The most distinctive residue of this site is an arginine that stands among small and greasy side chains on a target helix, with an aspartate two positions further along the chain. A binder has to satisfy these charges while covering the nonpolar surface around them. The target was an AMP-dependent synthetase/ligase domain-containing protein from Aeromicrobium, possibly a single domain of it.

Target sequence: MGRPQSVAFRALDRHVVAGRADEAALSTASGTLSYAQLLHESASLAGGLRDLGLRAGAPVHLDVPDRHLWVVSVLAIVRLGAEPDPDASFTITGDPVMIRAADEEYEFDLVLRAGRVDPAPSSVHDEGDYGERMERRFGDVLATLLHGGTLT

The arginine is R116 and the aspartate D118. The binder was an 87-residue helical miniprotein.

Starting design: MTKEELEKAIEELDELSMIETIANNYIEFFGSEEEFEEYFKENKSDPPELFREMYREYFKGISFKEYKKKRKKFEKVKKELLKRKRR

Modelled complex:
Amino acid sequence: MGRPQSVAFRALDRHVVAGRADEAALSTASGTLSYAQLLHESASLAGGLRDLGLRAGAPVHLDVPDRHLWVVSVLAIVRLGAEPDPDASFTITGDPVMIRAADEEYEFDLVLRAGRVDPAPSSVHDEGDYGERMERRFGDVLATLLHGGTLT
Amino acid sequence: MTKEELEKAIEELDELSMIETIANNYIEFFGSEEEFEEYFKENKSDPPELFREMYREYFKGISFKEYKKKRKKFEKVKKELLKRKRR
Repeated sequence: MGRPQSVAFRALDRHVVAGRADEAALSTASGTLSYAQLLHESASLAGGLRDLGLRAGAPVHLDVPDRHLWVVSVLAIVRLGAEPDPDASFTITGDPVMIRAADEEYEFDLVLRAGRVDPAPSSVHDEGDYGERMERRFGDVLATLLHGGTLT
Repeated sequence: MTKEELEKAIEELDELSMIETIANNYIEFFGSEEEFEEYFKENKSDPPELFREMYREYFKGISFKEYKKKRKKFEKVKKELLKRKRR
């Protein structure tokens, strides 16, 4: 079985399928999330972002001071195949975190909860080097998760 | 939809959305929804122990097909959440 696996799958979904769903993936001052919980939040946020129009190849600006929400946001945009771009009009920024799309602004929690209706699957993105680019860009998140460790 | 109806639907949705997220992992692992569904229907003895524990934990009580049907009922929930005021 030689199907390609996205960087999102390799960082999250693979560990859940391998039986490590309950192991700690993210541990911050606000608490600890297992791999299953981090996967659920990331896929849910991705679903909500997708409903607001974020798609593979689309630019998005991320500037999230909160560590937990930074990690979830990085994983969500990588799950969708979006492109980090500081000049993008689609933004996930601030404290409290707000999501701006199409001249509308949404609370982060609202978008996350809306995405629970249809959490986004992990999909292979066809840029050929997308996974490598995101590993370099977001190594602070992806390196640990690709090895099945616990982010702090 | 009333506020109370919306809040109740959100609570019910949280349980089911985790099941969908996990099922999508298995679909990707097996390569297709059809192959996953065949596994789900036929498997009585063979999966790794951890795979079966996740099945019991997350699919207990409903089938994947039943989950997909319930998901359609919450389309209105998503629309209501995204209608938030723009101030």

Its helix 1 lay against target residues including H40, R116 and V117, with D14 in a salt bridge to R116. Helix 4 added F74 on V117, L81 on R113 and A114, and K78 in a salt bridge with D51. Structures and outcomes alike were computed by a prediction model, and no experiment has tested them. Each variant below was compared with the current lead, which at first was the starting design.

## Variant 1: M18E

M18, on binder helix 1, packed against the target's H40. The mutation replaced this flexible nonpolar side chain with an acidic one. The modelled interaction got weaker, and the starting design remained the current lead. The model did not settle on a placement for the variant, so no new contacts can be described. A likely reason is that a charged group suited this packed position poorly.

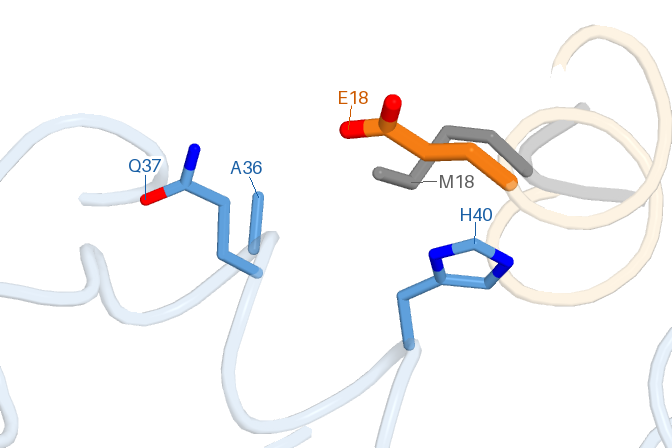
Close-up of M18E, with the old side chain in gray, the new one in orange and target residues A36, Q37 and H40 in blue. Dashes in these pictures mark polar contacts in a single prediction; the text follows the consensus of the predictions, so the two can differ.

## Variant 2: I10V, D14S, L50P, M54F

Two mutations fell on helix 1, where I10 only grazed the target's R113 and D14 held the salt bridge with R116. The other two fell on helix 3, where L50 and M54 had no lasting contact with the target. Together they gave a weaker predicted interaction, and the lead did not change. The variant's pose was too uncertain to interpret. Serine cannot replace aspartate's charge opposite R116, which may have contributed, but the four effects cannot be separated.

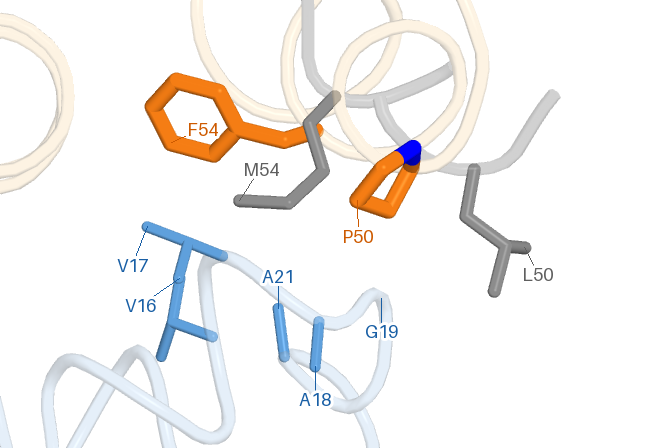
Close-up of L50P and M54F beside target residues V16, V17, A18, G19 and A21.

## Variant 3: N25A

N25 sat on helix 1 against the target's D13 and V17. Alanine removed its polar amide and left a small nonpolar side chain. The modelled interaction got much stronger, and N25A was carried forward in the new lead. A25 still touched D13 but no longer V17, while the backbone of the binder's M18 gained a hydrogen bond to H40. Relief from placing a polar amide beside V17 is a plausible reason, though these modest contact changes do not fully explain so large a gain.

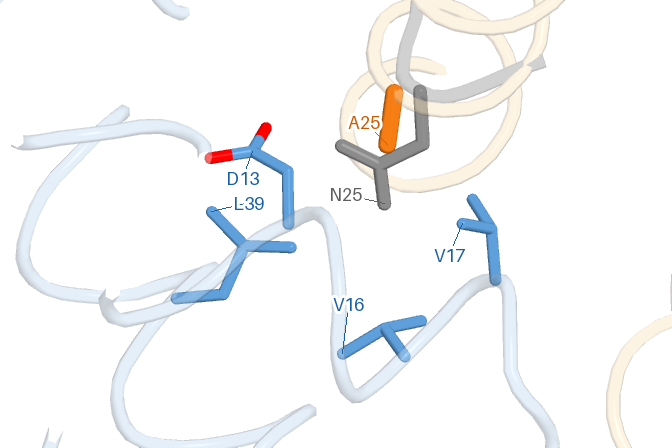
Close-up of N25A with target residues D13, V16, V17 and L39.

## Variant 4: A25L, P48S, F74N, E75R

A25 packed on the target's D13, and F74, on helix 4, covered V117. E75 made only slight contact with V117, and P48 had no steady target contact. With all four mutations in place, the interaction was predicted to be much weaker, so the N25A design stayed in the lead. No dependable arrangement emerged from the model. Swapping aromatic F74 for polar asparagine would be expected to cost packing on V117, but the larger leucine at position 25 or either other mutation could also have mattered.

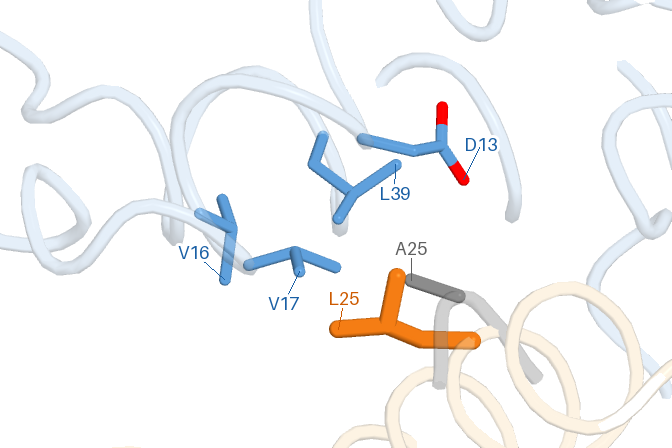
Close-up of A25L with target residues D13, V16, V17 and L39.

## Variant 5: E20K

E20, on helix 1, packed on the target's P119 and placed its negative charge near that of D118. The mutation reversed the binder's charge. Against the current lead, the modelled interaction weakened, and E20 was kept. K20 still packed on P119 but formed no salt bridge with D118. Elsewhere, the side chain of N24 gained a hydrogen bond to the backbone of P119, and L50 came to rest on G19. These contacts do not explain the loss.

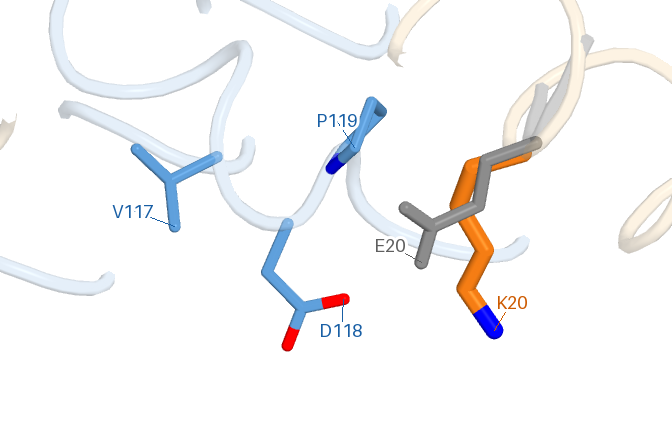
Close-up of E20K with target residues V117, D118 and P119.

## Variant 6: L13W

L13 packed on the target's R116 and V117 from helix 1. Tryptophan offered a much larger aromatic surface at the same place. The result was a weaker modelled interaction, and the lead kept its leucine. W13 retained both contacts, and its side chain hydrogen-bonded to the backbone of R116, as did that of S17. P48 also reached G19, and K78 reached A114. In exchange, the M18 backbone lost its hydrogen bond to H40, and R71 lost its packing on V117. The bulkier ring may have disturbed its neighbours.

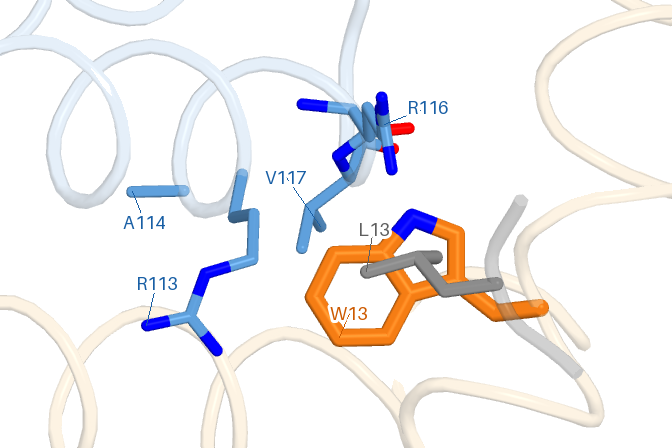
Close-up of L13W with target residues R113, A114, R116 and V117.

## Variant 7: M18F

In the current lead, M18 packed on the target's A36 and H40, and its backbone hydrogen-bonded to H40. Phenylalanine kept the position nonpolar while making it aromatic. The predicted strength was essentially unchanged, so the lead stayed as it was, with methionine. F18 reproduced every one of these contacts, which fits a position that accepts either nonpolar side chain.

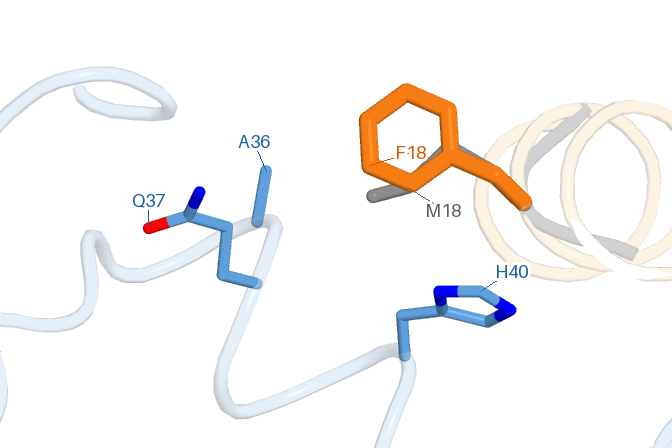
Close-up of M18F with target residues A36, Q37 and H40.

## Variant 8: A25G, F29T, F30Y, L81F

Three mutations lay on helix 1: A25 touched the target's D13, F29 packed on F9 and V17, and F30 had no steady contact. The fourth replaced L81, which lay on R113 and A114 from helix 4. This combination made the modelled interaction much weaker and was not carried forward. G25 only skimmed the surface, T29 kept V17 but not F9, and F81 exchanged R113 for L110. K78 gained packing on A114, while R86 lost a backbone-to-backbone hydrogen bond with E105. Glycine's lack of a side chain may have contributed, but no single mutation can be blamed.

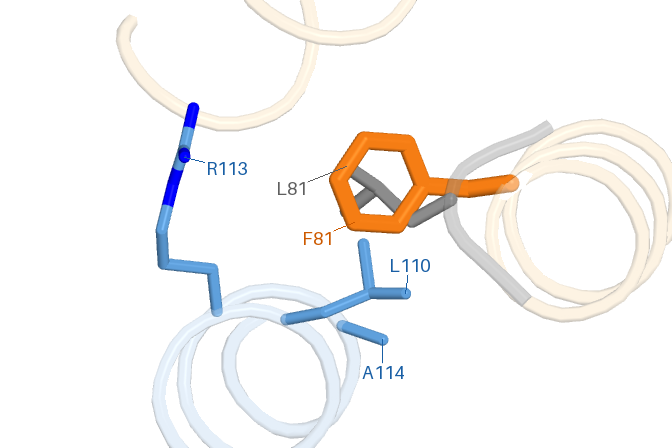
Close-up of L81F with target residues L110, R113 and A114.

## Variant 9: A25P, F29H, E49K, L81W

Again A25 touched the target's D13, F29 packed on F9 and V17, and L81 covered R113 and A114. E49, on helix 3, had no steady contact. The four mutations together yielded a stronger predicted interaction, and all were carried into the new lead. P25 kept D13, H29 kept only V17, and K49 remained without a steady contact. W81 added L110, both by packing and through a side-chain hydrogen bond to its backbone, in keeping with its larger size. Elsewhere, I10 packed on R113, D14 formed a salt bridge with R113, and Y58 hydrogen-bonded to D22, while the M18 backbone lost its bond to H40. The gain belongs to the group, not to any one member.

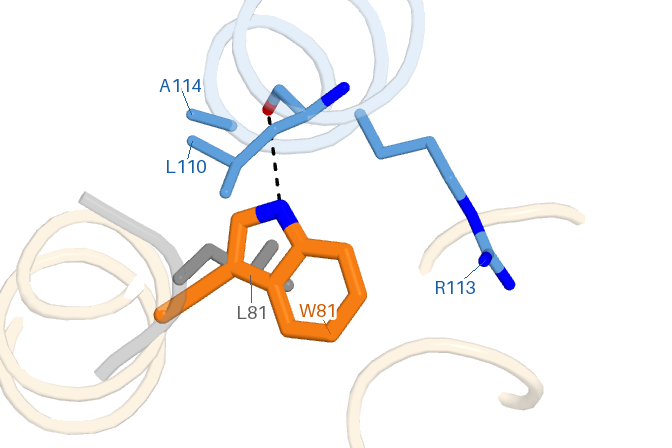
Close-up of L81W with target residues L110, R113 and A114.

## Variant 10: I22F

I22 packed on the target's V16 and A36 from helix 1. Phenylalanine was larger and aromatic. The modelled interaction became weaker, and isoleucine was retained. F22 held A36 but traded V16 for L39, and nearby Y58 lost both its hydrogen bond to D22 and its packing on A36. The larger ring may have crowded out the tyrosine.

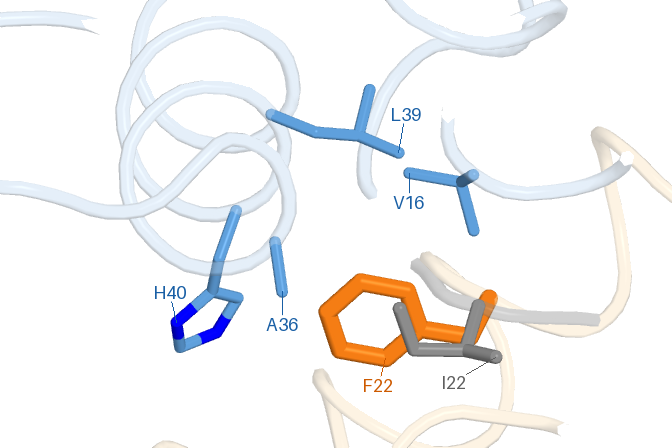
Close-up of I22F with target residues V16, A36, L39 and H40.

## Variant 11: E20K

The charge reversal at position 20 was modelled again, now in the changed lead. E20 still packed on the target's P119 with its like charge near D118. This time the predicted interaction got stronger, and K20 was carried forward. Its side chain formed a salt bridge with D118 and a hydrogen bond to the backbone of P119, while S17 also gained packing on P119. Opposite charges offer a likely reason, and the salt bridge had been absent when the same mutation was tried in the earlier lead.

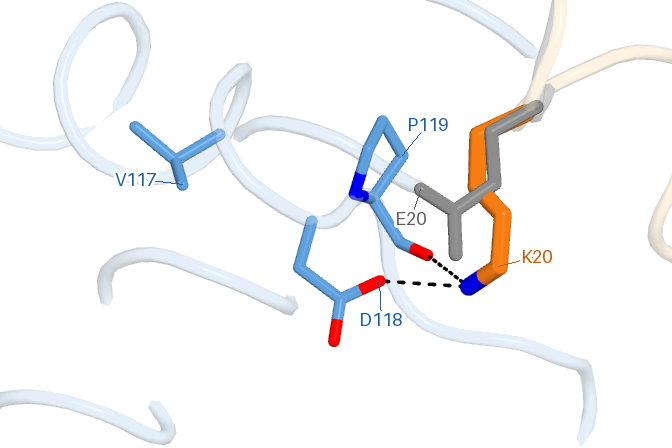
Close-up of E20K in the later lead, with target residues V117, D118 and P119.

## Variant 12: S17Y, Y58R, W81F, K85N

S17 hydrogen-bonded to the target's H40 and packed on R116 and P119. Y58 packed on A21 and A36 and hydrogen-bonded to D22, W81 covered L110, R113 and A114, and K85 lay on E104 and Y106. Changing all four greatly weakened the modelled interaction, leaving the lead intact. The new contacts could not be read with any certainty. Much larger Y17 may not have fitted in place of serine, but the variant does not isolate it.

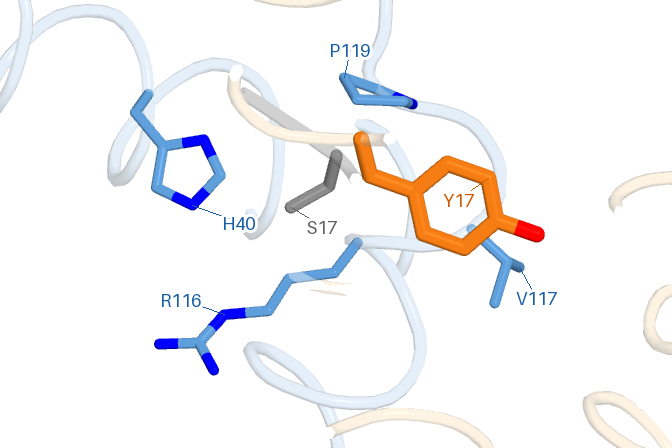
Close-up of S17Y with target residues H40, R116, V117 and P119.

## Variant 13: E11D, N24D, Y26A, F30Y

All four mutations were on helix 1. The side chain of N24 hydrogen-bonded to the backbone of the target's P119 and packed on P121, and Y26 packed on V17. E11 and F30 made only marginal contacts, with R113 and M1. The modelled interaction was much weaker, and none of the four was kept. D11 did form a salt bridge with R113, and K20 packed on D118. However, D24 kept only P121, A26 scarcely reached V17, Y30 had no steady contact, and P25 lost V16 and L39. The small alanine probably left V17 less well covered, though its share of the loss is unknown.

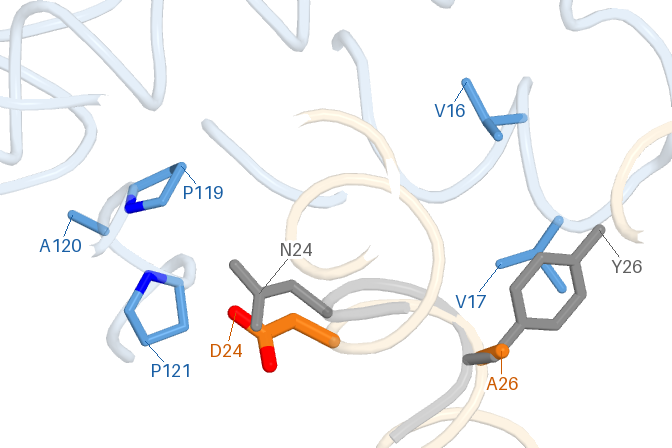
Close-up of N24D and Y26A with target residues V16, V17, P119, A120 and P121.

## Variant 14: E11D, K20A, Y26E, H29N

K20 supplied the salt bridge to the target's D118 and the hydrogen bond to the backbone of P119. Y26 and H29 both packed on V17, and E11 brushed R113. The combined mutations made the predicted interaction much weaker, so the lead was unchanged. The model gave no reliable view of the altered interface. Alanine could not supply lysine's charge opposite D118, one probable cost among several that remain entangled.

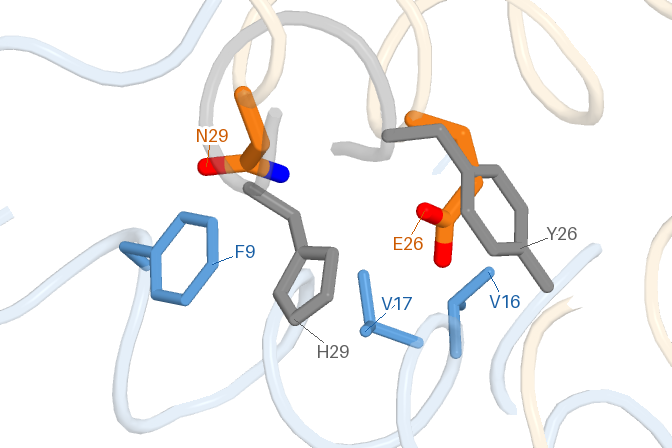
Close-up of H29N and Y26E, with the variant laid onto the earlier design's pose beside target residues F9, V16 and V17.

## Variant 15: L13Y

L13 still covered the target's R116 and V117. This single mutation introduced a larger aromatic side chain with a polar hydroxyl. The modelled interaction weakened greatly, and leucine stayed in the lead. Y13 kept both contacts, but S17 lost its packing on P119 and Y58 lost A21. Added size and polarity may have suited the position badly, although the few lost contacts do not account for the size of the drop.

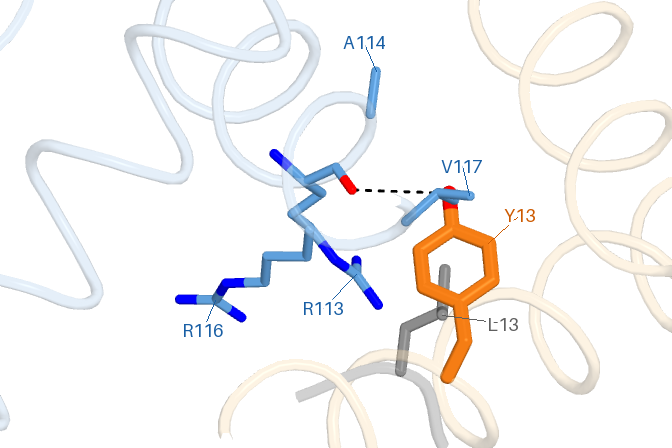
Close-up of L13Y with target residues R113, A114, R116 and V117.

## Variant 16: I10V, T21I, Y58A, R84Y

I10 packed on the target's R113, T21 on L39 and H40, and Y58 on A21 and A36, with its hydrogen bond to D22. R84, on helix 4, came only marginally near L110. With the four mutations combined, the interaction was predicted to be far weaker, and the lead held. Its contacts could not be resolved. Alanine cannot reproduce tyrosine's aromatic surface or its hydrogen bond, a possible contribution that the other three mutations obscure.

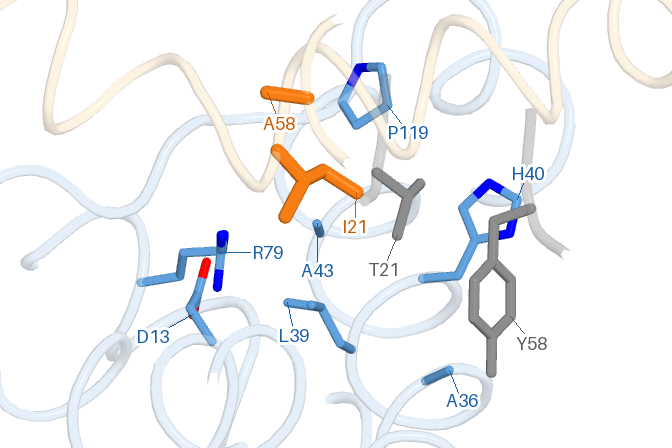
Close-up of T21I and Y58A with target residues D13, A36, L39, H40, A43 and P119.

## Variant 17: W81L

W81 packed on the target's L110, R113 and A114, and its side chain hydrogen-bonded to the backbone of L110. The mutation restored the smaller leucine. The modelled interaction was about as strong as before, and the lead kept tryptophan. L81 held R113 and A114 but gave up L110, while R86 gained packing on E105. Nonpolar cover over R113 and A114 may therefore be sufficient here.

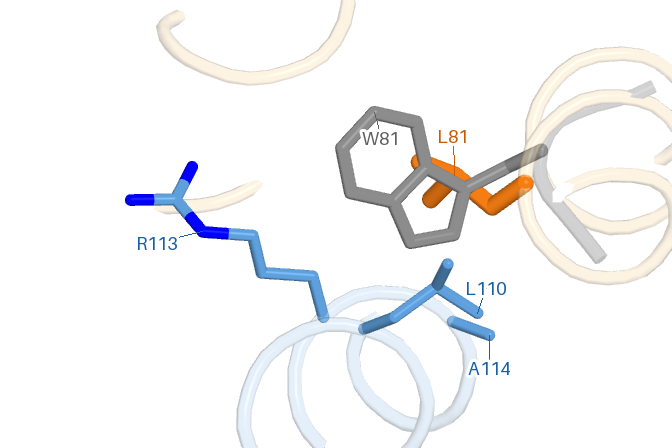
Close-up of W81L with target residues L110, R113 and A114.

## The resulting design

The best design was the lead established by the second E20K variant. It differed from the start by E20K, N25P, F29H, E49K and L81W, and its predicted interaction was much stronger.

Final design: MTKEELEKAIEELDELSMIKTIANPYIEHFGSEEEFEEYFKENKSDPPKLFREMYREYFKGISFKEYKKKRKKFEKVKKEWLKRKRR

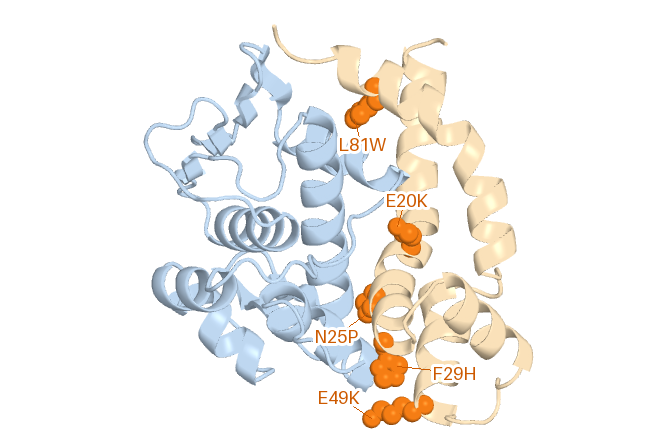
The whole final complex, with the target in pale blue, the binder in pale orange and the side chains that differ from the start as orange spheres.

## What this target wants from a binder

The predictions favored a nonpolar core on helix 1. Leucine was preferred at position 13, facing R116 and V117, since tryptophan and tyrosine each did worse alone. Isoleucine was preferred to phenylalanine at 22, near V16 and A36. Position 18 accepted methionine or phenylalanine but not glutamate. At 25, replacing asparagine with small, nonpolar alanine helped greatly. Proline also served there, but only as part of a group.

Charge should complement the target. Lysine at 20 was favored when it paired with D118, yet the same mutation failed in an earlier lead, so its value depended on context. D14 opposite R116, R71 opposite D118 and K78 opposite D51 are sensible pairs to keep, although none was tested alone.

On helix 4, leucine and tryptophan at 81 were predicted to be nearly equivalent over R113 and A114. F74 covered V117, while Y26 and Y58 supplied aromatic contacts to V17 and A36. Replacements at these three positions appeared only in weaker groups, so keeping the aromatics is a cautious choice, not a proven need. What the predictions most clearly advised against was an acid at 18 and extra bulk at 13 or 22.